# Mutating a minibinder against a PadR N-terminal domain-containing protein

The target is a transcription regulator from Actinomycetes, the PadR N-terminal domain-containing protein.

Target sequence: MDVKTQQWLHGFLDFCLLGLIDAQRDYGRGLAERLARSGFGEIPGGTLYPALVRMERQGLIAASKEPSAAGPPRKYYETTAKGREAFHELVETWEQFKAAVEATVDGKAIPREAIARQATIRGGEATGREEAIRQDEPIGREGDWR

Starting binder: SIAAEEIRQLKSILREAERRGELSPEDFRRARELIEKLQELYDEAERREAEEDDDGEGIIELYREFFDVMDPVQEIFKKAGLATIAQ

Co-folded model of the target and the binder:
């Protein structure tokens, strides 16, 4: 799980970080620990920190310093208004992407027999057959695949 | 790590471009110097990660410089019609 999950995480890291920061502002080490506890394992600093800097450059998160009673001030990240909007859009896209992946790997292909019957009886729908090619949910590909 | 892989990819692009004569000598030297700086910044960030670091402030500053150095490398490659790294 850890190695394969980390390979997949590289494609979703910004989305995960935005969600963590939006739920609760945090500093870099805190975010690494939260990702690890979520089942992603240890995230290398050469992966985590560049992602935070990239998101900051894009205006999705902003840094501020907070005093610490026991040590030096800590730099925390908070989502910006732009970051919150981007996160909400990604949640919608993720739901569509997740559904598409599940439908594809589930092995529920439309039976070839049902496809042939659909084409044959389309001009005379006397039996009231269900749509043979219909998918359970629409899949929006242009915005979901990015 | 993703940063290490990016540096490796830039080095590969540069070597191929030199072999095929796709960069002027000046652009080649400039790109090589910048990629060497990326390597230095990455190596320093790795050393600091192995030490005490409550919030990664110094490491973050190194990666801010990393992107500032990466931008001109990517522009040299783009101008020459070479592959670039997605950001």
């Amino acid at each position: 799980m850890d190695v394969k999950t980390q390979q997949w995480l590289h494609g979703f890291l910004d989305f995960c970080l935005l969600g963590l920061i939006d739920a609760q502002r945090d500093y870099g080490r805190g975010l690494a620990e939260r990702l690890a506890r979520s089942g992603f394992g240890e995230i290398p600093g050469g992966t985590l920190y560049p992602a935070l800097v990239r998101m900051e450059r894009q205006g999705l998160i902003a840094a501020s310093k907070e005093p610490s009673a026991a040590g030096p001030p800590r730099k925390y990240y908070e989502t910006t208004a732009k970051g919150r909007e981007a996160f909400h859009e990604l949640v919608e896209t993720w739901e569509q992407f997740k559904a598409a992946v599940e439908a594809t790997v589930d092995g529920k292909a439309i039976p070839r027999e049902a496809i042939a019957r659909q084409a044959t009886i389309r001009g005379g729908e006397a039996t009231g057959r269900e749509e043979a090619i219909r998918q359970d949910e629409p899949i929006g590909r242009e915005g979901d695949w990015r | 790590s993703i940063a290490a892989e990016e540096i490796r990819q830039l080095k590969s692009i540069l070597r191929e471009a030199e072999r095929r004569g796709e960069l002027s000598p000046e652009d080649f030297r400039r790109a090589r110097e910048l990629i060497e700086k990326l390597q230095e910044l990455y190596d320093e960030a790795e050393r600091r990660e192995a030490e005490e670091d409550d919030d990664g402030e110094g490491i973050i500053e190194l990666y801010r410089e990393f992107f500032d150095v990466m931008d001109p490398v990517q522009e040299i490659f783009k101008k020459a019609g070479l592959a670039t790294i997605a950001q």

All structures and binding effects here are computed predictions, and none comes from a measurement.

## The third helix and outlying positions

The first design is F67W, in the binder's third helix, where Phe67 rests against the target's Pro50, Val53 and Arg57. The predicted effect on affinity is detrimental, so the starting binder remains the best design so far. Trp67 keeps Pro50 and Val53 and hydrogen-bonds to the Pro50 backbone, but loses Arg57. Binder contacts with the target's Arg74 and Tyr77 also go, suggesting that the larger ring is awkward to accommodate.

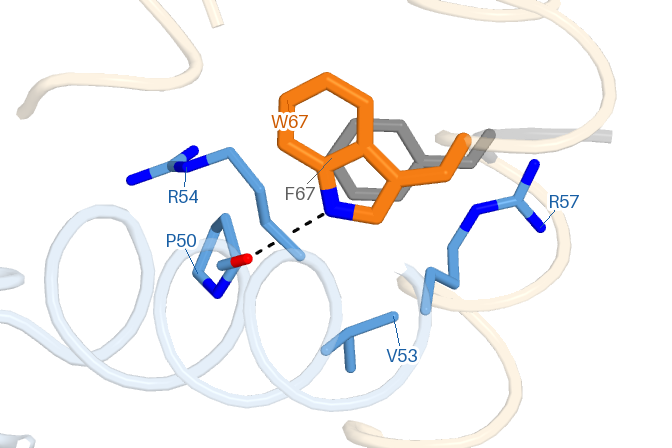
F67W beside the target's Pro50, Val53, Arg54 and Arg57, with the old side chain gray, the new one orange and target residues blue. Only one of the repeated predictions is pictured each time, with dashes for its possible hydrogen bonds; the description keeps to bonds found in a majority of the models.

Q39L changes a residue in the binder's second helix that has no consistent contact with the target. Basically, predicted binding goes nowhere, and Gln39 stays. Leucine makes no lasting contact either, so its hydrophobic surface probably has nothing on the target to cover.

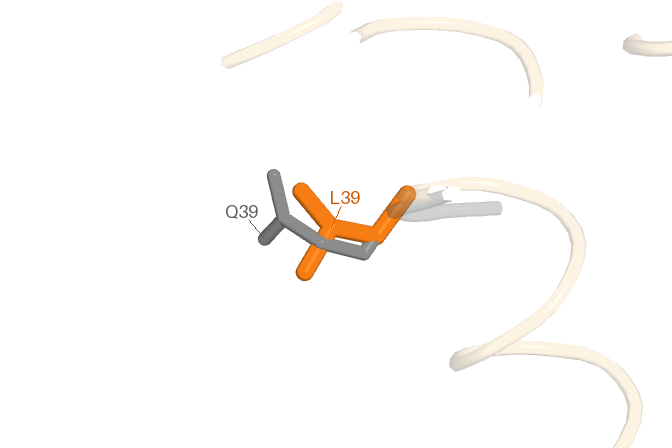
Q39L, with no target residue near enough to draw.

Q87L alters the binder's last residue, which only grazes the target's Arg54. Grafting it onto the best design so far leaves the modelled grip unchanged, and it is not kept. Leu87 is just as marginal a neighbour to Arg54.

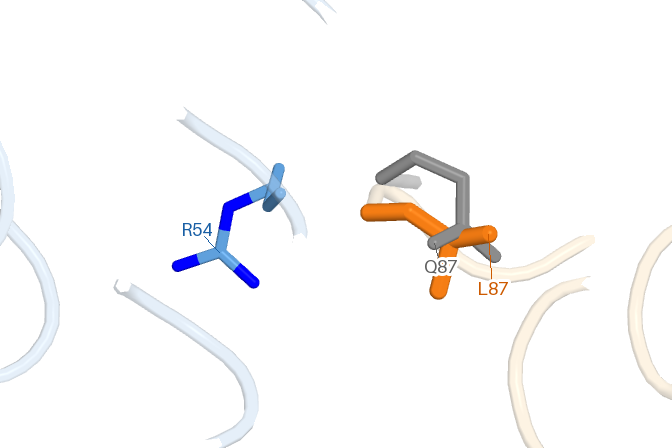
Q87L near the target's Arg54.

In the binder's first helix, I2L replaces an isoleucine that touches the target's His10 and Thr47 and hydrogen-bonds to Thr47 through its backbone. This binder is predicted to be on par with the best design so far, so Ile2 stays. Leucine preserves all these interactions, suggesting that side-chain branching matters little here.

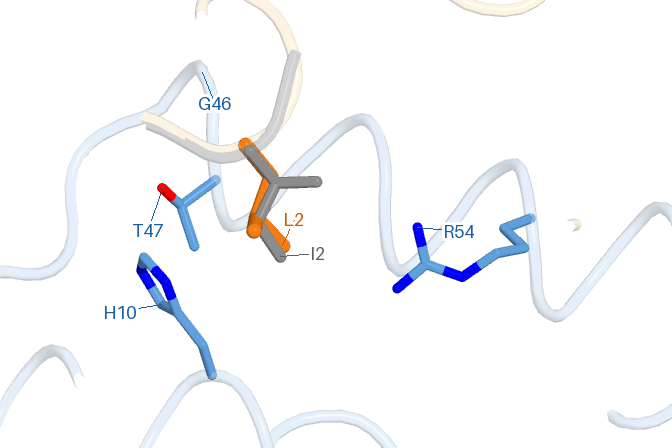
I2L with the target's His10, Gly46, Thr47 and Arg54, the old binder laid onto the new pose.

## Around the loop into the third helix

E57K reverses the charge of binder Glu57, which forms a salt bridge with the target's Lys65 and lies against Lys75. It produces no net change in predicted binding and is set aside. The bridge disappears and Lys57 only brushes Lys75, although binder Ile60 now reaches that lysine. The bridge may be worth little, as is common for charge pairs exposed to water.

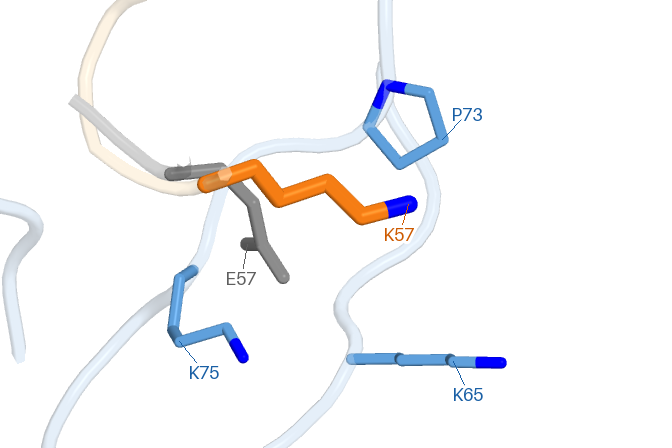
E57K beside the target's Lys65, Pro73 and Lys75.

D54N neutralizes a binder loop aspartate that just skims the target's Arg29. No effect on affinity is expected, and Asp54 stays. Asn54 hydrogen-bonds to Arg29 through both backbone and side chain, while binder Asp55 loses the target's Arg74. The gain and loss may cancel.

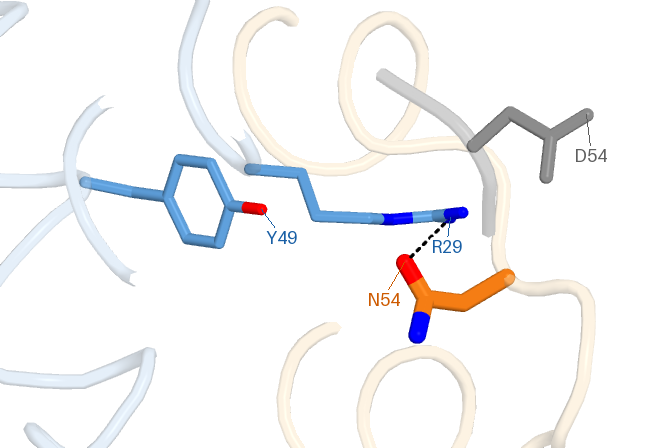
D54N with the target's Arg29 and Tyr49, the old binder laid onto the new pose.

G56I adds a side chain near the start of the binder's third helix, where Gly56 hardly reaches the target's Tyr49. It pushes predicted binding downward and is dropped. Ile56 does settle against Tyr49, but the binder gives up contacts with the target's Gly46, Arg74 and Tyr77. A branched, nonpolar group may disturb the fit without offering enough in return.

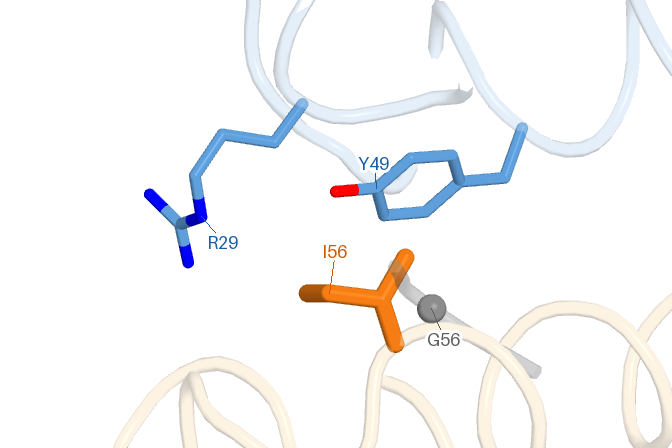
G56I beside the target's Arg29 and Tyr49.

## The Tyr49 and Pro50 surface and its surroundings

Y63I replaces binder Tyr63, whose ring lies against the target's Tyr49 and Pro50 from the middle of the third helix. The modelled grip loosens greatly, so tyrosine stays. Ile63 touches both residues, plus Val53 and Trp145, but the binder shifts and its N-terminus loses contacts with the target's His10, Gly46 and Thr47. A flat ring probably seats the helix in a way isoleucine cannot.

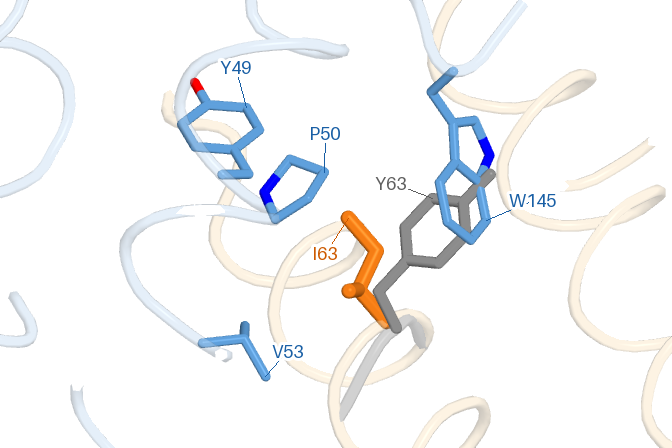
Y63I with the target's Tyr49, Pro50, Val53 and Trp145, the old binder laid onto the new pose.

Back in the binder's loop, D53W replaces an aspartate with no stable target contact. The prediction is about level with the best design so far, and the mutation is left out. Even tryptophan finds no lasting partner from here.

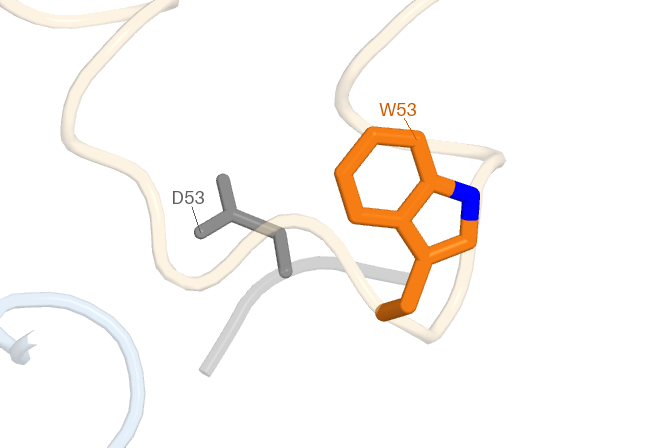
D53W, the old binder laid onto the new pose, with no target residue close enough to show.

Y63E swaps the binder's ring over the target's Tyr49 and Pro50 for a carboxylate. It produces a large loss in predicted binding and is discarded. No reliable binding arrangement emerges, so there are no new contacts to interpret. Plausibly, a charge is a poor substitute for a ring on this largely nonpolar surface.

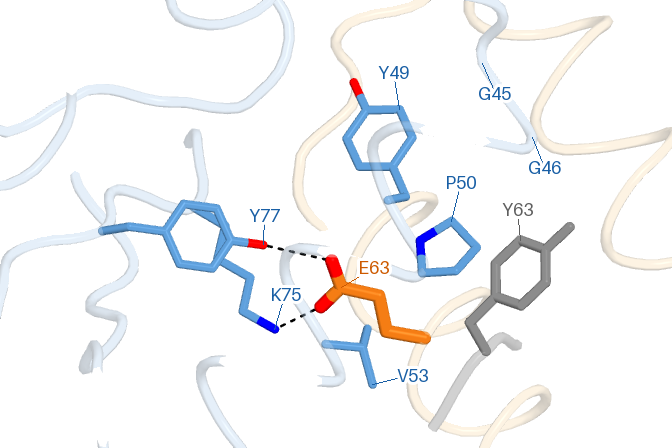
Y63E with the target's Gly45, Gly46, Tyr49, Pro50, Val53, Lys75 and Tyr77.

Y63N puts a small, neutral amide in place of the same ring against the target's Tyr49 and Pro50. The predicted effect is strongly detrimental, and Tyr63 stays. Again the binder's placement is uncertain. Since acidic, neutral and aliphatic replacements all fare badly, the common problem is probably the missing ring.

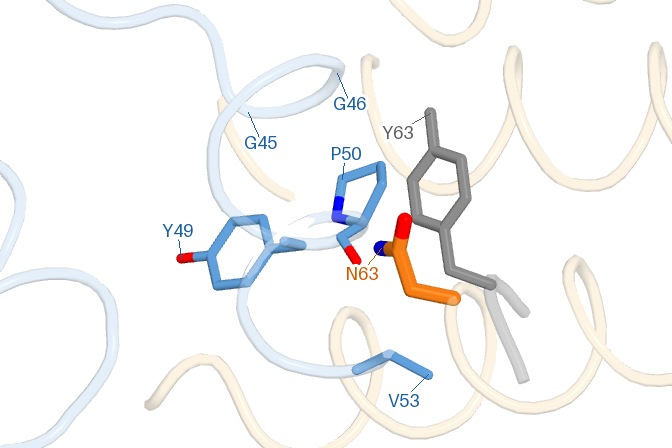
Y63N with the target's Gly45, Gly46, Tyr49, Pro50 and Val53.

## The flanks facing Arg57 and Arg29

D71E lengthens the binder acid that forms a salt bridge with the target's Arg57. Basically, computed binding holds steady, and Asp71 is retained. Glu71 makes the same bridge, presumably because arginine is flexible enough to meet either acid.

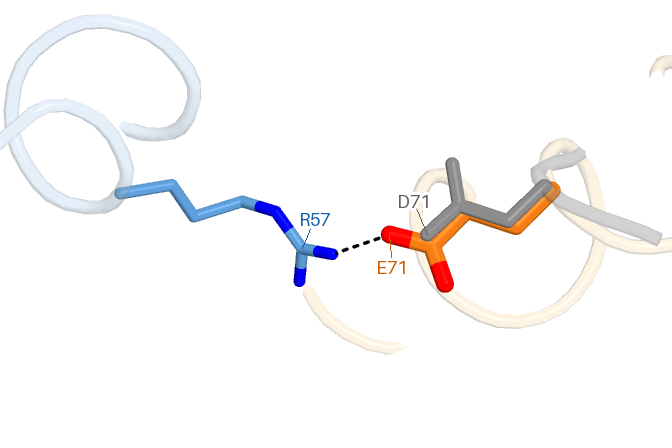
D71E beside the target's Arg57.

D53E lengthens the binder's loop aspartate, which has no regular partner on the target. The modelled grip is unchanged, so this is not carried forward. Like tryptophan, glutamate forms no steady contact, suggesting that position 53 sits outside the working interface.

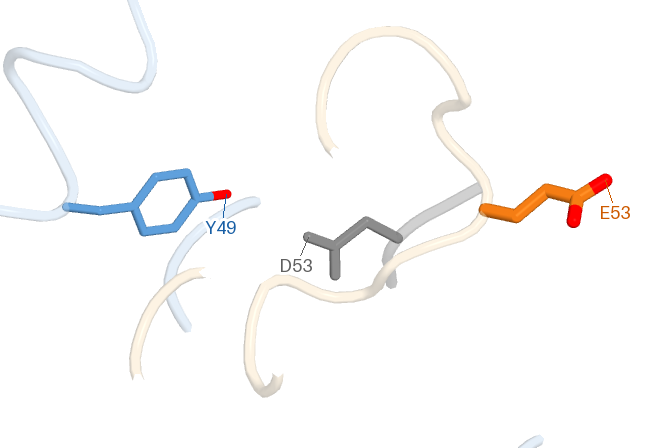
D53E with the target's Tyr49.

G56E gives an acidic side chain to binder Gly56, which has only a glancing contact with the target's Tyr49. This binder is predicted to be tighter and becomes the best design so far. Glu56 lies along the target's Gly28 and Tyr49, hydrogen-bonding to Tyr49 and to the backbone of Gly28 and Arg29.

Those last residues begin a target helix, and exposed backbone NH groups at a helix start are classic partners for a carboxylate. That could explain why glutamate helps where isoleucine, which also reaches Tyr49, does not. The gain comes despite lost contacts with the target's Arg74 and Lys75.

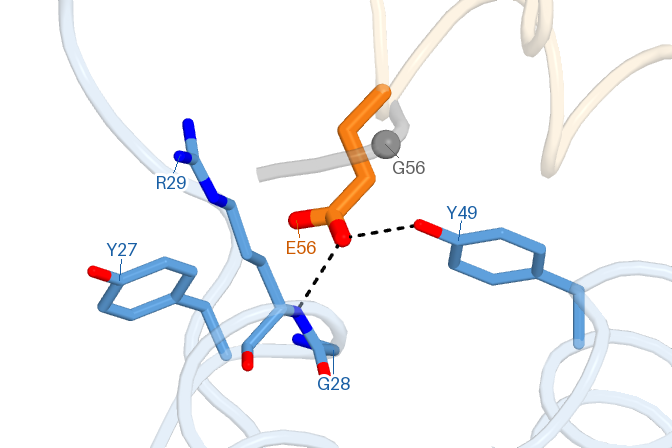
G56E among the target's Tyr27, Gly28, Arg29 and Tyr49.

F67Q comes next, on a binder whose Phe67 now touches the target's Pro50, Val53, Arg54 and Arg57. Introduced alongside G56E, it produces a gain in predicted binding, and the double mutant becomes the best design so far. Gln67 keeps only Arg57, and binder Asp68 loses its salt bridge to that arginine, so the contacts do not explain the gain. Given the tryptophan result, a slimmer, polar side chain may simply sit more easily here.

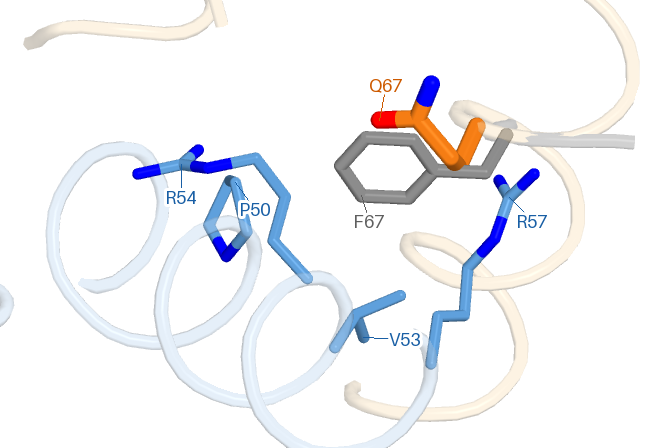
F67Q beside the target's Pro50, Val53, Arg54 and Arg57.

D68W replaces binder Asp68, now only faintly in touch with the target's Arg57. No effect on affinity is expected, and aspartate stays. Trp68 finds no consistent contact, so there is apparently little to lose or gain at this position.

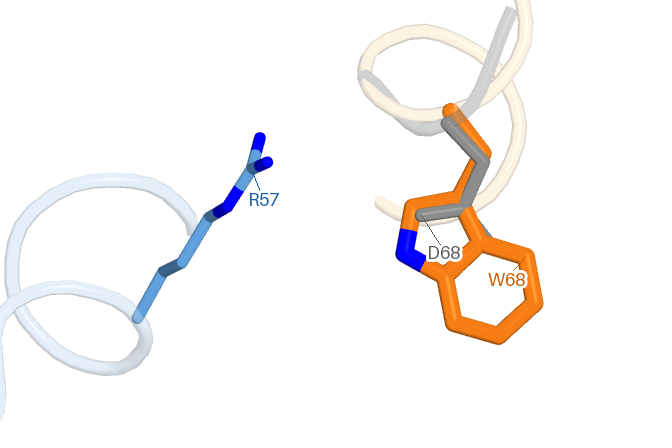
D68W near the target's Arg57.

E56G restores the binder's glycine while keeping Gln67, removing the side chain that touches the target's Gly28 and hydrogen-bonds to Tyr49 and the Arg29 backbone. It pushes predicted binding sharply downward, so Glu56 stays. Gly56 holds no steady contact, and binder Ile60 regaining the target's Tyr77 does not compensate. This supports reading the glutamate as an anchor.

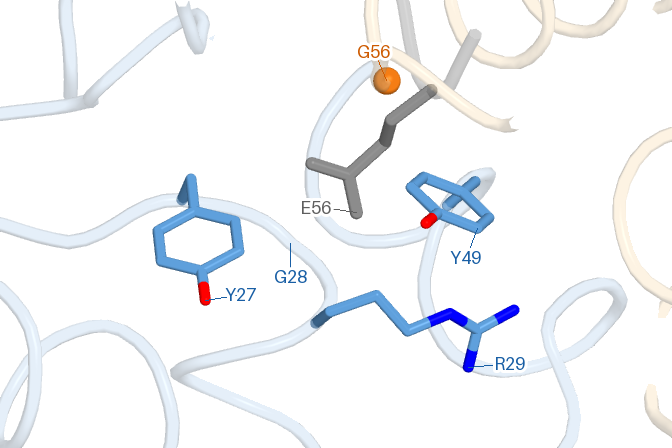
E56G among the target's Tyr27, Gly28, Arg29 and Tyr49.

## The surface around Gly46 and Thr47

Y63F removes the hydroxyl from binder Tyr63, which now covers the target's Gly45, Gly46, Tyr49 and Pro50. On the best design so far, it leaves the modelled grip as it is, and tyrosine is kept. Phe63 covers the same residues. Together with the other replacements here, this suggests that the ring does the work and the hydroxyl is dispensable.

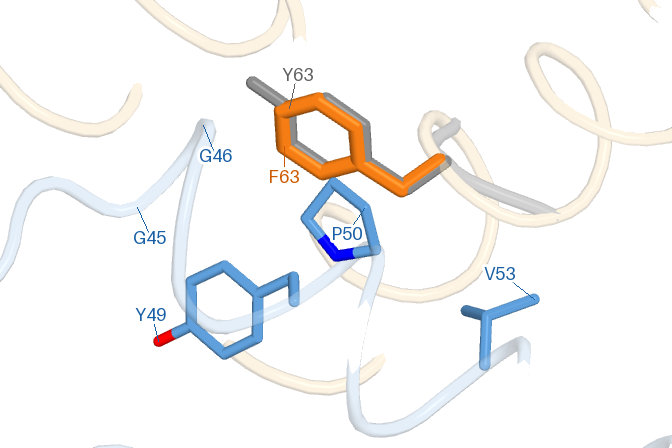
Y63F against the target's Gly45, Gly46, Tyr49, Pro50 and Val53.

I2E puts a charge at binder Ile2, which contacts the target's His10 and Thr47, with a backbone hydrogen bond to the latter. Predicted binding is on par with the best design so far, and Ile2 stays. Glu2 keeps the Thr47 interactions and trades His10 for a salt bridge with the target's Arg54. The backbone bond, shared by isoleucine, leucine and glutamate, may matter more than the side chain.

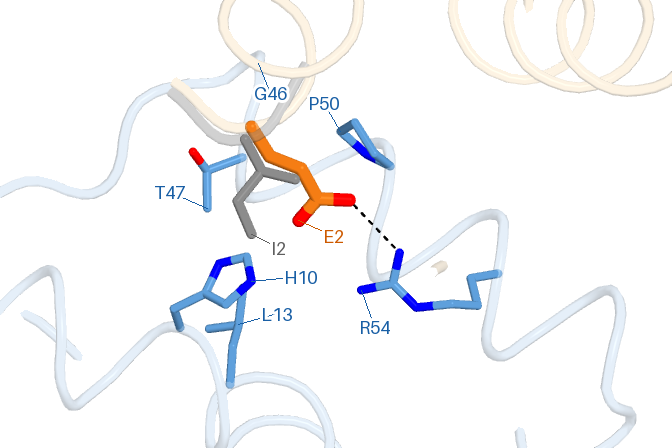
I2E with the target's His10, Leu13, Gly46, Thr47, Pro50 and Arg54.

## The whole interface

The best design overall carries G56E and F67Q. It is predicted to bind far better than the starting binder, with a confidently modelled interface.

Final binder: SIAAEEIRQLKSILREAERRGELSPEDFRRARELIEKLQELYDEAERREAEEDDDEEGIIELYREFQDVMDPVQEIFKKAGLATIAQ

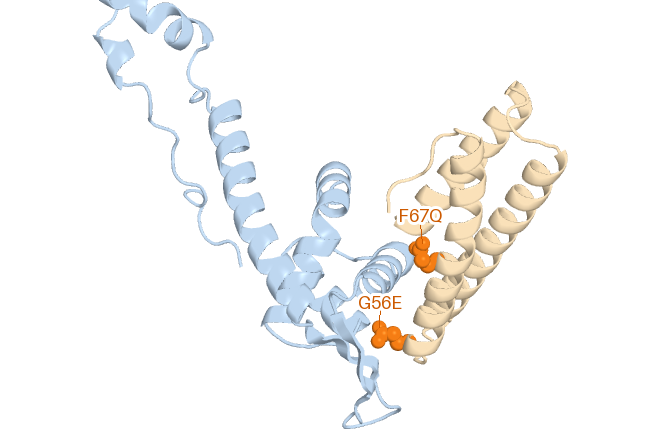
The final complex, with the target pale blue, the binder pale orange and the side chains changed by G56E and F67Q as orange spheres.

The predictions favor a binder built around the target's Tyr49. They call for an aromatic ring, tyrosine or phenylalanine, at binder position 63 to cover Gly45, Gly46, Tyr49 and Pro50, and a glutamate at 56 to engage Tyr49 and the Arg29 backbone. Binder Ile59 and Ile60 also lie against Tyr49, though neither is varied here.

Next to the target's Arg57, the predictions prefer glutamine to phenylalanine at binder position 67 and accept either acid at 71. The binder's N-terminus makes backbone hydrogen bonds to Gly46 and Thr47 and tolerates different side chains at position 2.

The choices predicted to hurt are losing the ring at 63, glycine or isoleucine at 56, and tryptophan at 67. Adding hydrophobic side chains at peripheral binder positions 39, 53, 68 and 87 brings no predicted benefit.